# Reshaping an antibody against NAD(P)H-quinone oxidoreductase subunit O

Target, subunit O from Synechocystis sp.: MAAKMKKGSLVRVIRAQLENSLEAQASDRRLPDYLFHSKGEVLDLNEEYALVRFYVPTPNVWLRLDQIEALA

Starting antibody Fv: VH: QVQLQQSGPRLVRPSQTLSLTCAISGDSITSGYVAWSWIRQSPSRGLEWLGRTRYYYQWYNDYAVSVKSRITVNPDTSRNQFTLQLNSVTPEDTALYYCARNISDKTREGMDYWGQGTLVTVSS VL: QSALTQPASVSGSPGQSITISCTGTSSDVGKLLIPTWYQQHPDKAPKVLLYYVNKRASGVSSRFSGSKSGNTASLTISGLQAEDQADYHCSSQAPLFTRVFGGGTKLTVL

This is the structural model for those sequences.
Amino acid sequence: MAAKMKKGSLVRVIRAQLENSLEAQASDRRLPDYLFHSKGEVLDLNEEYALVRFYVPTPNVWLRLDQIEALA
Amino acid sequence: QVQLQQSGPRLVRPSQTLSLTCAISGDSITSGYVAWSWIRQSPSRGLEWLGRTRYYYQWYNDYAVSVKSRITVNPDTSRNQFTLQLNSVTPEDTALYYCARNISDKTREGMDYWGQGTLVTVSS
Amino acid sequence: QSALTQPASVSGSPGQSITISCTGTSSDVGKLLIPTWYQQHPDKAPKVLLYYVNKRASGVSSRFSGSKSGNTASLTISGLQAEDQADYHCSSQAPLFTRVFGGGTKLTVL
Repeated sequence: MAAKMKKGSLVRVIRAQLENSLEAQASDRRLPDYLFHSKGEVLDLNEEYALVRFYVPTPNVWLRLDQIEALA
Repeated sequence: QVQLQQSGPRLVRPSQTLSLTCAISGDSITSGYVAWSWIRQSPSRGLEWLGRTRYYYQWYNDYAVSVKSRITVNPDTSRNQFTLQLNSVTPEDTALYYCARNISDKTREGMDYWGQGTLVTVSS
Repeated sequence: QSALTQPASVSGSPGQSITISCTGTSSDVGKLLIPTWYQQHPDKAPKVLLYYVNKRASGVSSRFSGSKSGNTASLTISGLQAEDQADYHCSSQAPLFTRVFGGGTKLTVL
């Protein structure tokens, strides 16, 4: 059972949720592959979004809470 | 010390392509945790982020929606520099253009080194 | 029209404290506001002051501090000095990998 997300939570992207999102469909470029193969850390969040730093040397990204899941 | 040196023409005619170059010293264009950005500034619009290029095993570009159809940011690893191309310019593209390094790690997120700025006038 | 709203100008006297606000103008930008603040003197490029709301960049005086409440962030300058007269910009990440700036605030030290 996934715990409620907070700052410091480790997460991974739910591929189907991100690829099928309106944000991704409004973009006209491919999503970076590392989003799907790296774990990320929540740096900040609100009721709808989390700012995630993936454990690769890349910029942070805002993702919707329904596009990520907590790691056990 | 990281330094960003800009070059390119200062006068561009409407409908042409604006091209600017930013040369990097003191860092590598392929360095991790950084991206290489273009920002412009005008009295009517203030600072406006345009886009960036960044490297992780391949190049990724991110562009502002307002210019996405017209902008390209190209890295050049052999010269350790990156360019801005903005197509189909109008007088509303007249601005002071900056390149900048975008740092993004656990404690820093923002533009920590800036070029000197290039005033580009779009006029016939 | 900027995605982040700042007052066009603010003024203060030497020794006073002043605050510059930055508010997200749309629901998406307001929800995602984690500002980076810049100082810009005339004819110079912006210089970063604060990362992540309140983390001072190297070499930045402790007179500069930041805070956030809801959709509004604030830059506070205490012990105002003549050299603080400059333009101040807030900026924040936006969805997905994009970025926005505020319209800027001109600070006058009287």

Antibody residues carry H: (heavy) or L: (light), and target residues have no prefix. Numbering is sequential along each chain.

The heavy chain faces D28, R29, Y34 and the V56–N60 loop. The light chain meets strands bearing D44, Y49 and W62, and nearby E48. All structures here are computed, and each outcome is a model's judgment of the interface rather than a measurement. Each mutant is compared with the baseline, the best design so far.

## Mutant 1

Problem: What does H:K106->Y do in CDR-H3?

Solution: It is predicted to be deleterious and is dropped. Tyrosine still touches R53 but forfeits the salt bridge to E41. The lost charge or the bulky ring could be responsible.

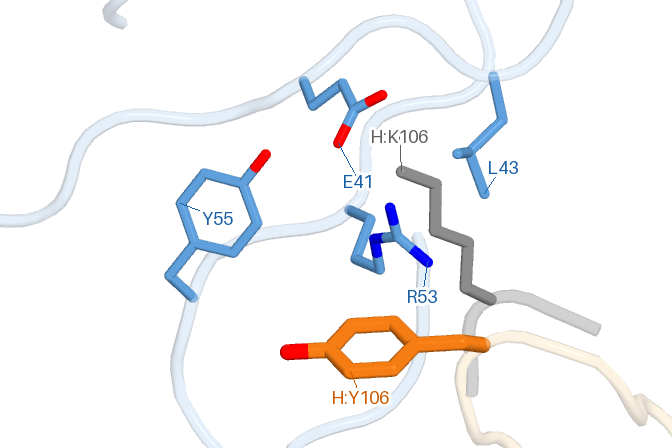
H:K106->Y near E41 and R53, with the old side chain gray, the new orange and target residues blue. Dashes in these pictures mark polar contacts in a single prediction; only those that persist from model to model count as bonds in the text.

## Mutant 2

Problem: How does L:Q93->K fare in CDR-L3?

Solution: It scores level with the baseline, so glutamine stays. Both side chains hydrogen-bond to the N60 backbone, and the added charge finds no new partner.

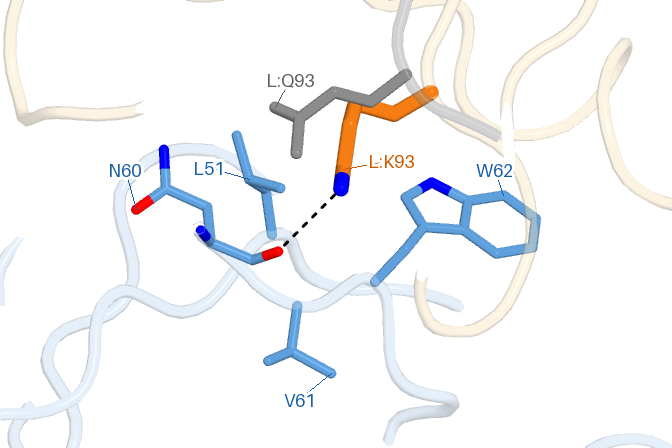
L:Q93->K beside L51, N60 and W62.

## Mutant 3

Problem: What follows from H:Y56->T in CDR-H2?

Solution: The prediction is neutral, and tyrosine remains. Threonine retains contact with Y34, V56 and T58. Its hydrogen bonds to T58 and the P57 backbone may compensate for the missing ring.

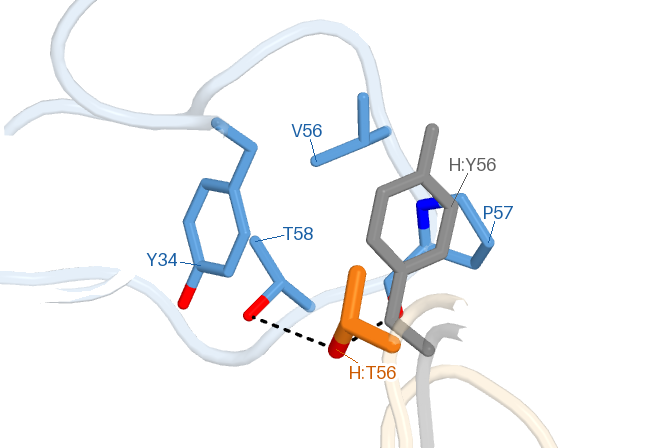
H:Y56->T among Y34, V56, P57 and T58.

## Mutant 4

Problem: What about H:R54->Y in the same loop?

Solution: It is predicted to be beneficial and becomes the baseline. Arginine sits close to the similarly charged R29. Tyrosine preserves the Y34 hydrogen bond and P59 contact while settling against Y34 and T58. Reduced repulsion and added packing probably both help.

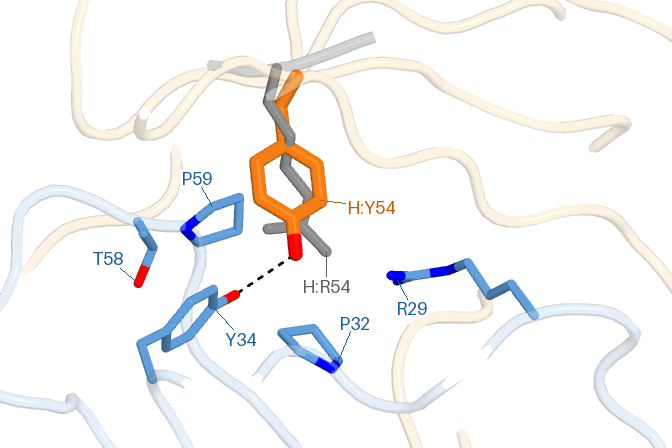
H:R54->Y with R29, Y34, T58 and P59.

## Mutant 5

Problem: How does L:L32->H affect CDR-L1?

Solution: The calculation is indifferent, so leucine stays. Leucine only grazes W62, whereas histidine rests against Y49 and W62. Neighboring antibody residues lose hydrogen bonds to those same residues, possibly cancelling the gain.

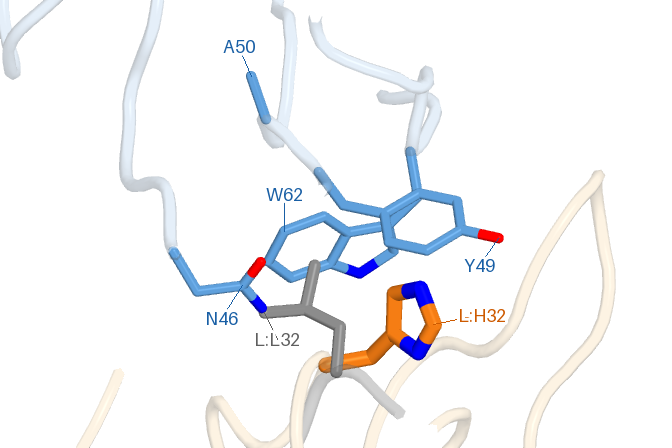
L:L32->H near Y49 and W62.

## Mutant 6

Problem: Where does H:K106->N rank?

Solution: It scores about even and is set aside. Asparagine trades the E41 salt bridge for contact with R53. The bridge thus seems dispensable, suggesting that tyrosine's earlier penalty comes from bulk.

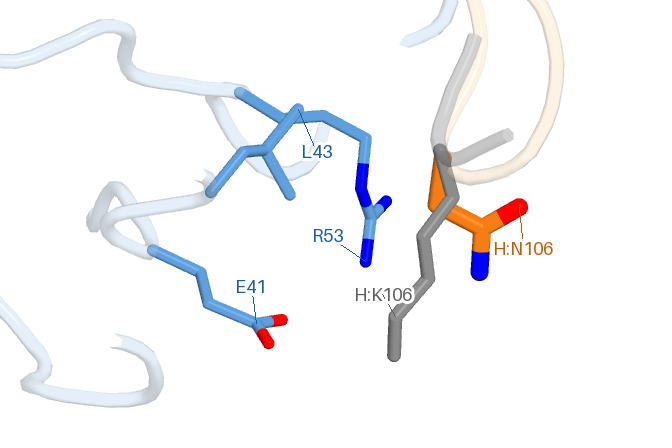
H:K106->N beside E41, L43 and R53.

## Mutant 7

Problem: What does H:S104->M do in CDR-H3?

Solution: It scores below the baseline, and serine stays. Methionine extends serine's P59 contact to T58, but H:Y33 loses its backbone hydrogen bond with P57. The longer side chain may disturb the fit around this target loop.

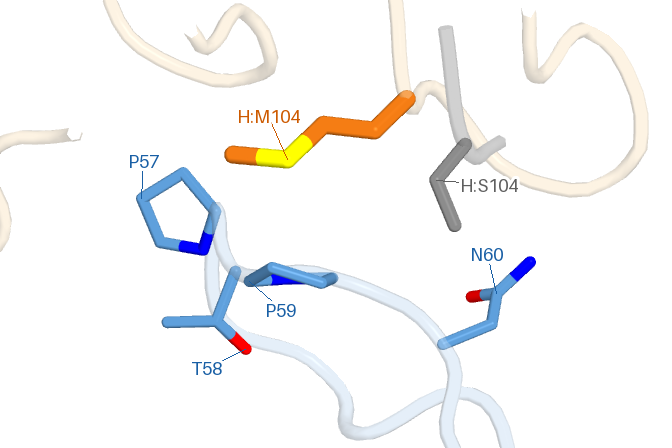
H:S104->M along P57, T58, P59 and N60.

## Mutant 8

Problem: How does L:L32->Y compare?

Solution: It is predicted to be neutral and is not kept. Like histidine, tyrosine lies against Y49 and W62, while the hydrogen bonds from L:D28 to Y49 and L:L96 to W62 disappear. Both rings apparently exchange one kind of contact for another.

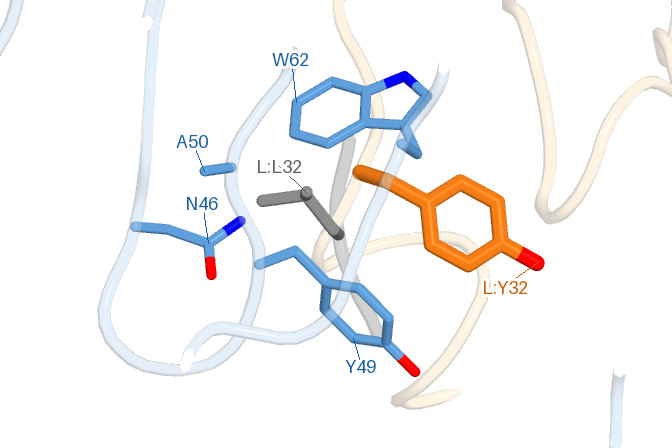
L:L32->Y near N46, Y49 and W62.

## Mutant 9

Problem: What is the effect of H:N61->W in CDR-H2?

Solution: The calculation shows no preference, leaving asparagine in place. A backbone hydrogen bond to R29 gives way to packing against it. H:Y63 gains a hydrogen bond to R29 as H:D62 loses its salt bridge there, perhaps an even trade.

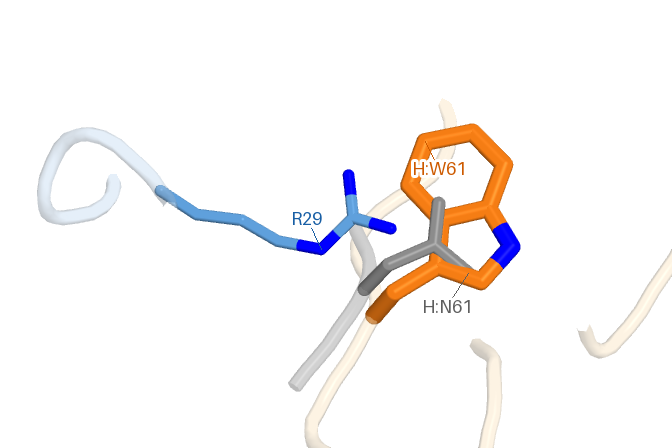
H:N61->W next to R29.

## Mutant 10

Problem: How does H:Y33->F fare in CDR-H1?

Solution: It roughly ties the baseline, which stands. Phenylalanine keeps both the packing and the backbone hydrogen bond with P57, and also touches R53. The hydroxyl appears unnecessary.

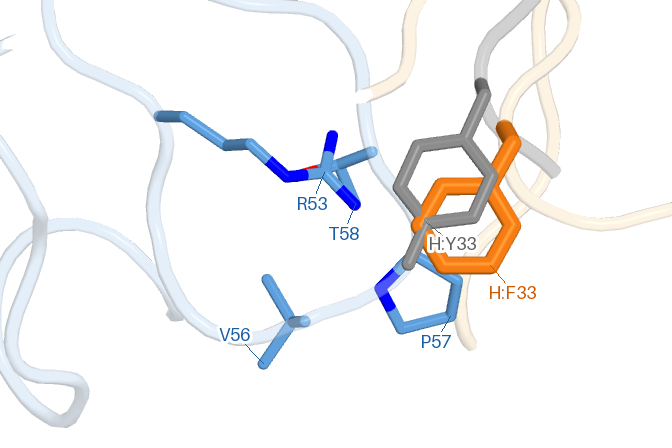
H:Y33->F beside R53 and P57.

## Mutant 11

Problem: What follows from L:K31->R in CDR-L1?

Solution: It is slightly favored by the calculation and is carried forward. Both residues form a salt bridge with E48 and lean on Y49, so the contacts do not explain the small gain.

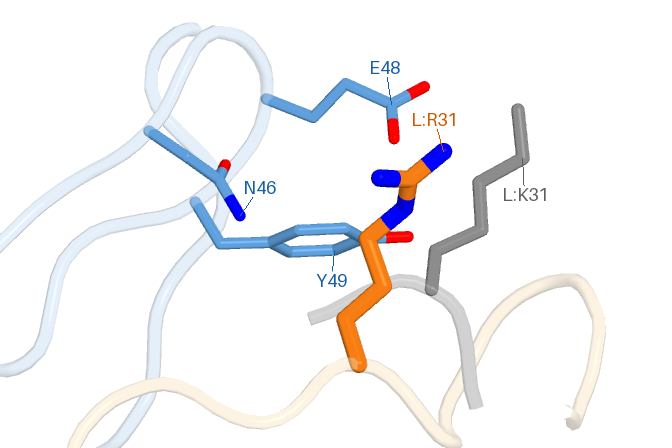
L:K31->R with E48 and Y49.

## Mutant 12

Problem: What does L:I34->G do in that loop?

Solution: The predicted effect is neutral, and the baseline holds. Isoleucine's contacts with L43, D44 and L51 give way to a backbone hydrogen bond to D44. Hydrophobic bulk seems optional here.

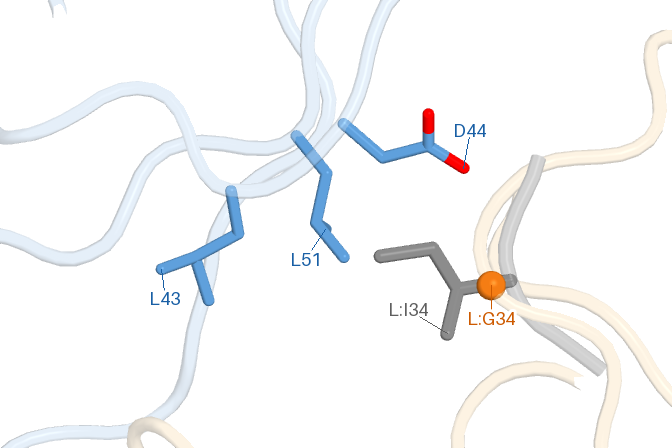
L:I34->G facing L43, D44 and L51.

## Mutant 13

Problem: How does H:K106->N fare on the present baseline?

Solution: It again scores about level, so lysine stays. Here lysine rests against R53, while asparagine merely brushes L43 and R53. That packing evidently matters little.

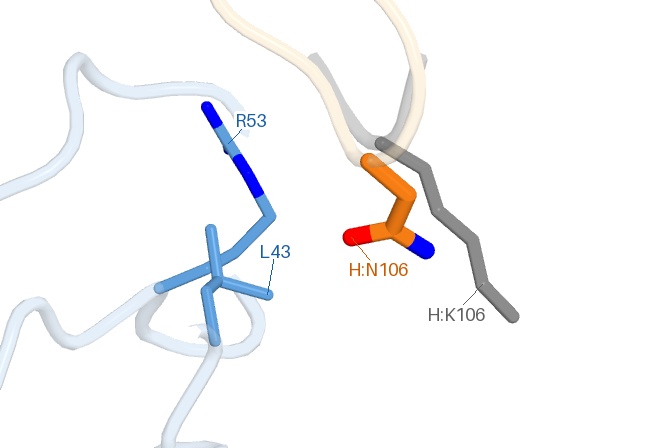
H:K106->N near L43 and R53.

## Mutant 14

Problem: What about H:Y60->W in CDR-H2?

Solution: It is neither favored nor disfavored, and tyrosine remains. Tryptophan keeps the P32 contact and swaps Y34 for R29, suggesting that either aromatic ring can cover this patch.

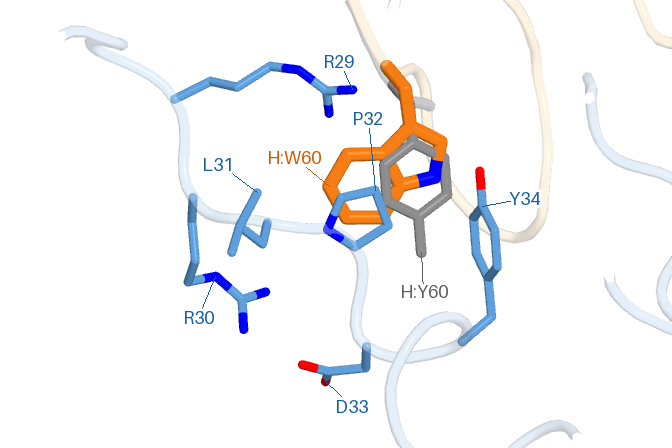
H:Y60->W among R29, P32 and Y34.

## Mutant 15

Problem: Where does L:I34->S rank?

Solution: It scores slightly above the baseline and is adopted. Serine gives up packing against L43, D44 and L51 and hydrogen-bonds to D44. Since glycine is neutral, a small polar side chain may suit this acidic neighbor in a way that shrinking alone does not.

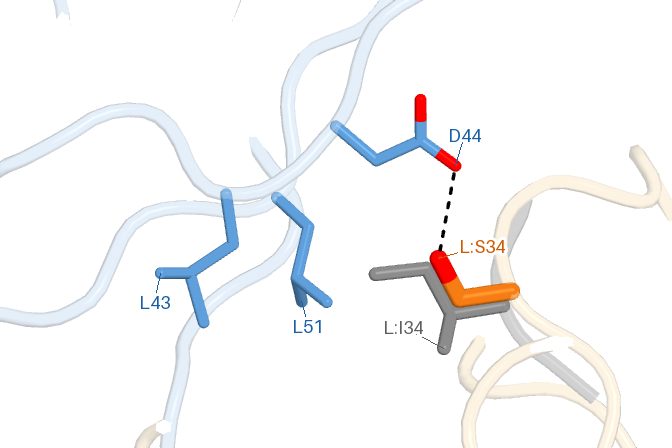
L:I34->S facing L43, D44 and L51.

## Mutant 16

Problem: What is the effect of L:Q93->R?

Solution: The calculation favors it, and it joins the baseline. Arginine keeps the hydrogen bond to the N60 backbone and reaches L51, which L:Y52 now also touches. Lysine is neutral here, albeit on an earlier baseline, so reach and shape probably matter more than charge.

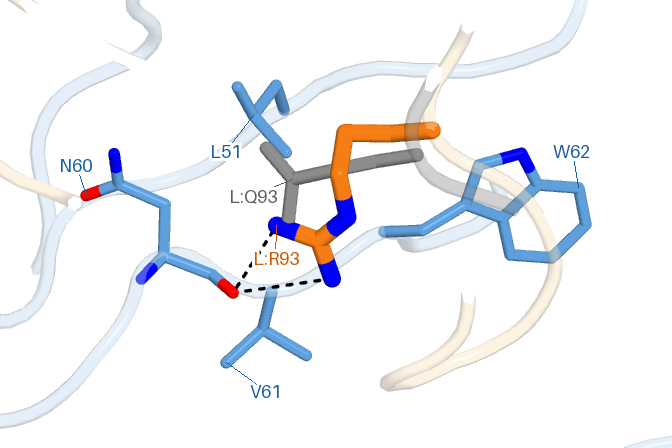
L:Q93->R beside L51, N60 and W62.

## Mutant 17

Problem: How does L:P35->R fare in CDR-L1?

Solution: It is predicted to be neutral, and proline stays. Proline only skims D44, and arginine makes no lasting target contact despite the nearby acid.

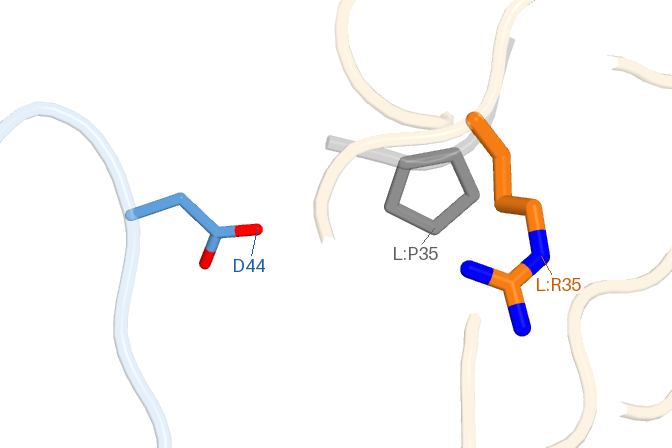
L:P35->R near D44.

## The resulting design

The best design is mutant 16, which combines H:R54->Y + L:K31->R + L:I34->S + L:Q93->R. It scores far above the start, and its interface is predicted with confidence.

Final sequence: VH: QVQLQQSGPRLVRPSQTLSLTCAISGDSITSGYVAWSWIRQSPSRGLEWLGRTYYYYQWYNDYAVSVKSRITVNPDTSRNQFTLQLNSVTPEDTALYYCARNISDKTREGMDYWGQGTLVTVSS VL: QSALTQPASVSGSPGQSITISCTGTSSDVGRLLSPTWYQQHPDKAPKVLLYYVNKRASGVSSRFSGSKSGNTASLTISGLQAEDQADYHCSSRAPLFTRVFGGGTKLTVL

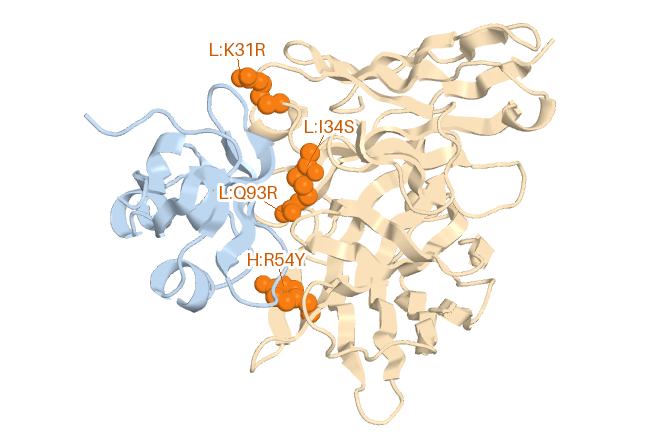
The final complex, with the target pale blue, the binder pale orange and the changed side chains as orange spheres.

## What this target wants

On the heavy chain, the predictions favor aromatic coverage of Y34 and the V56–P59 stretch, especially tyrosine over arginine at H:54, close to the positive R29. H:Y33, H:Y56 and H:Y60 extend this surface and tolerate phenylalanine, threonine and tryptophan, respectively. H:D62 and H:K68 pair with R29 and D28, though neither is varied.

On the light chain, they favor arginine at L:93, spanning L51 and the N60 backbone. Milder preferences are arginine at L:31, against E48 and Y49, and serine at L:34, whose bond to D44 runs through its backbone in the final model. L:L33, L:L96 and L:F97 supply broad hydrophobic contact, untested by replacement.

The calculation disfavors tyrosine at H:106 and methionine at H:104, which argues against added bulk at these CDR-H3 positions. Rings at L:32 or H:61 bring no predicted benefit, perhaps because their new packing displaces existing polar contacts.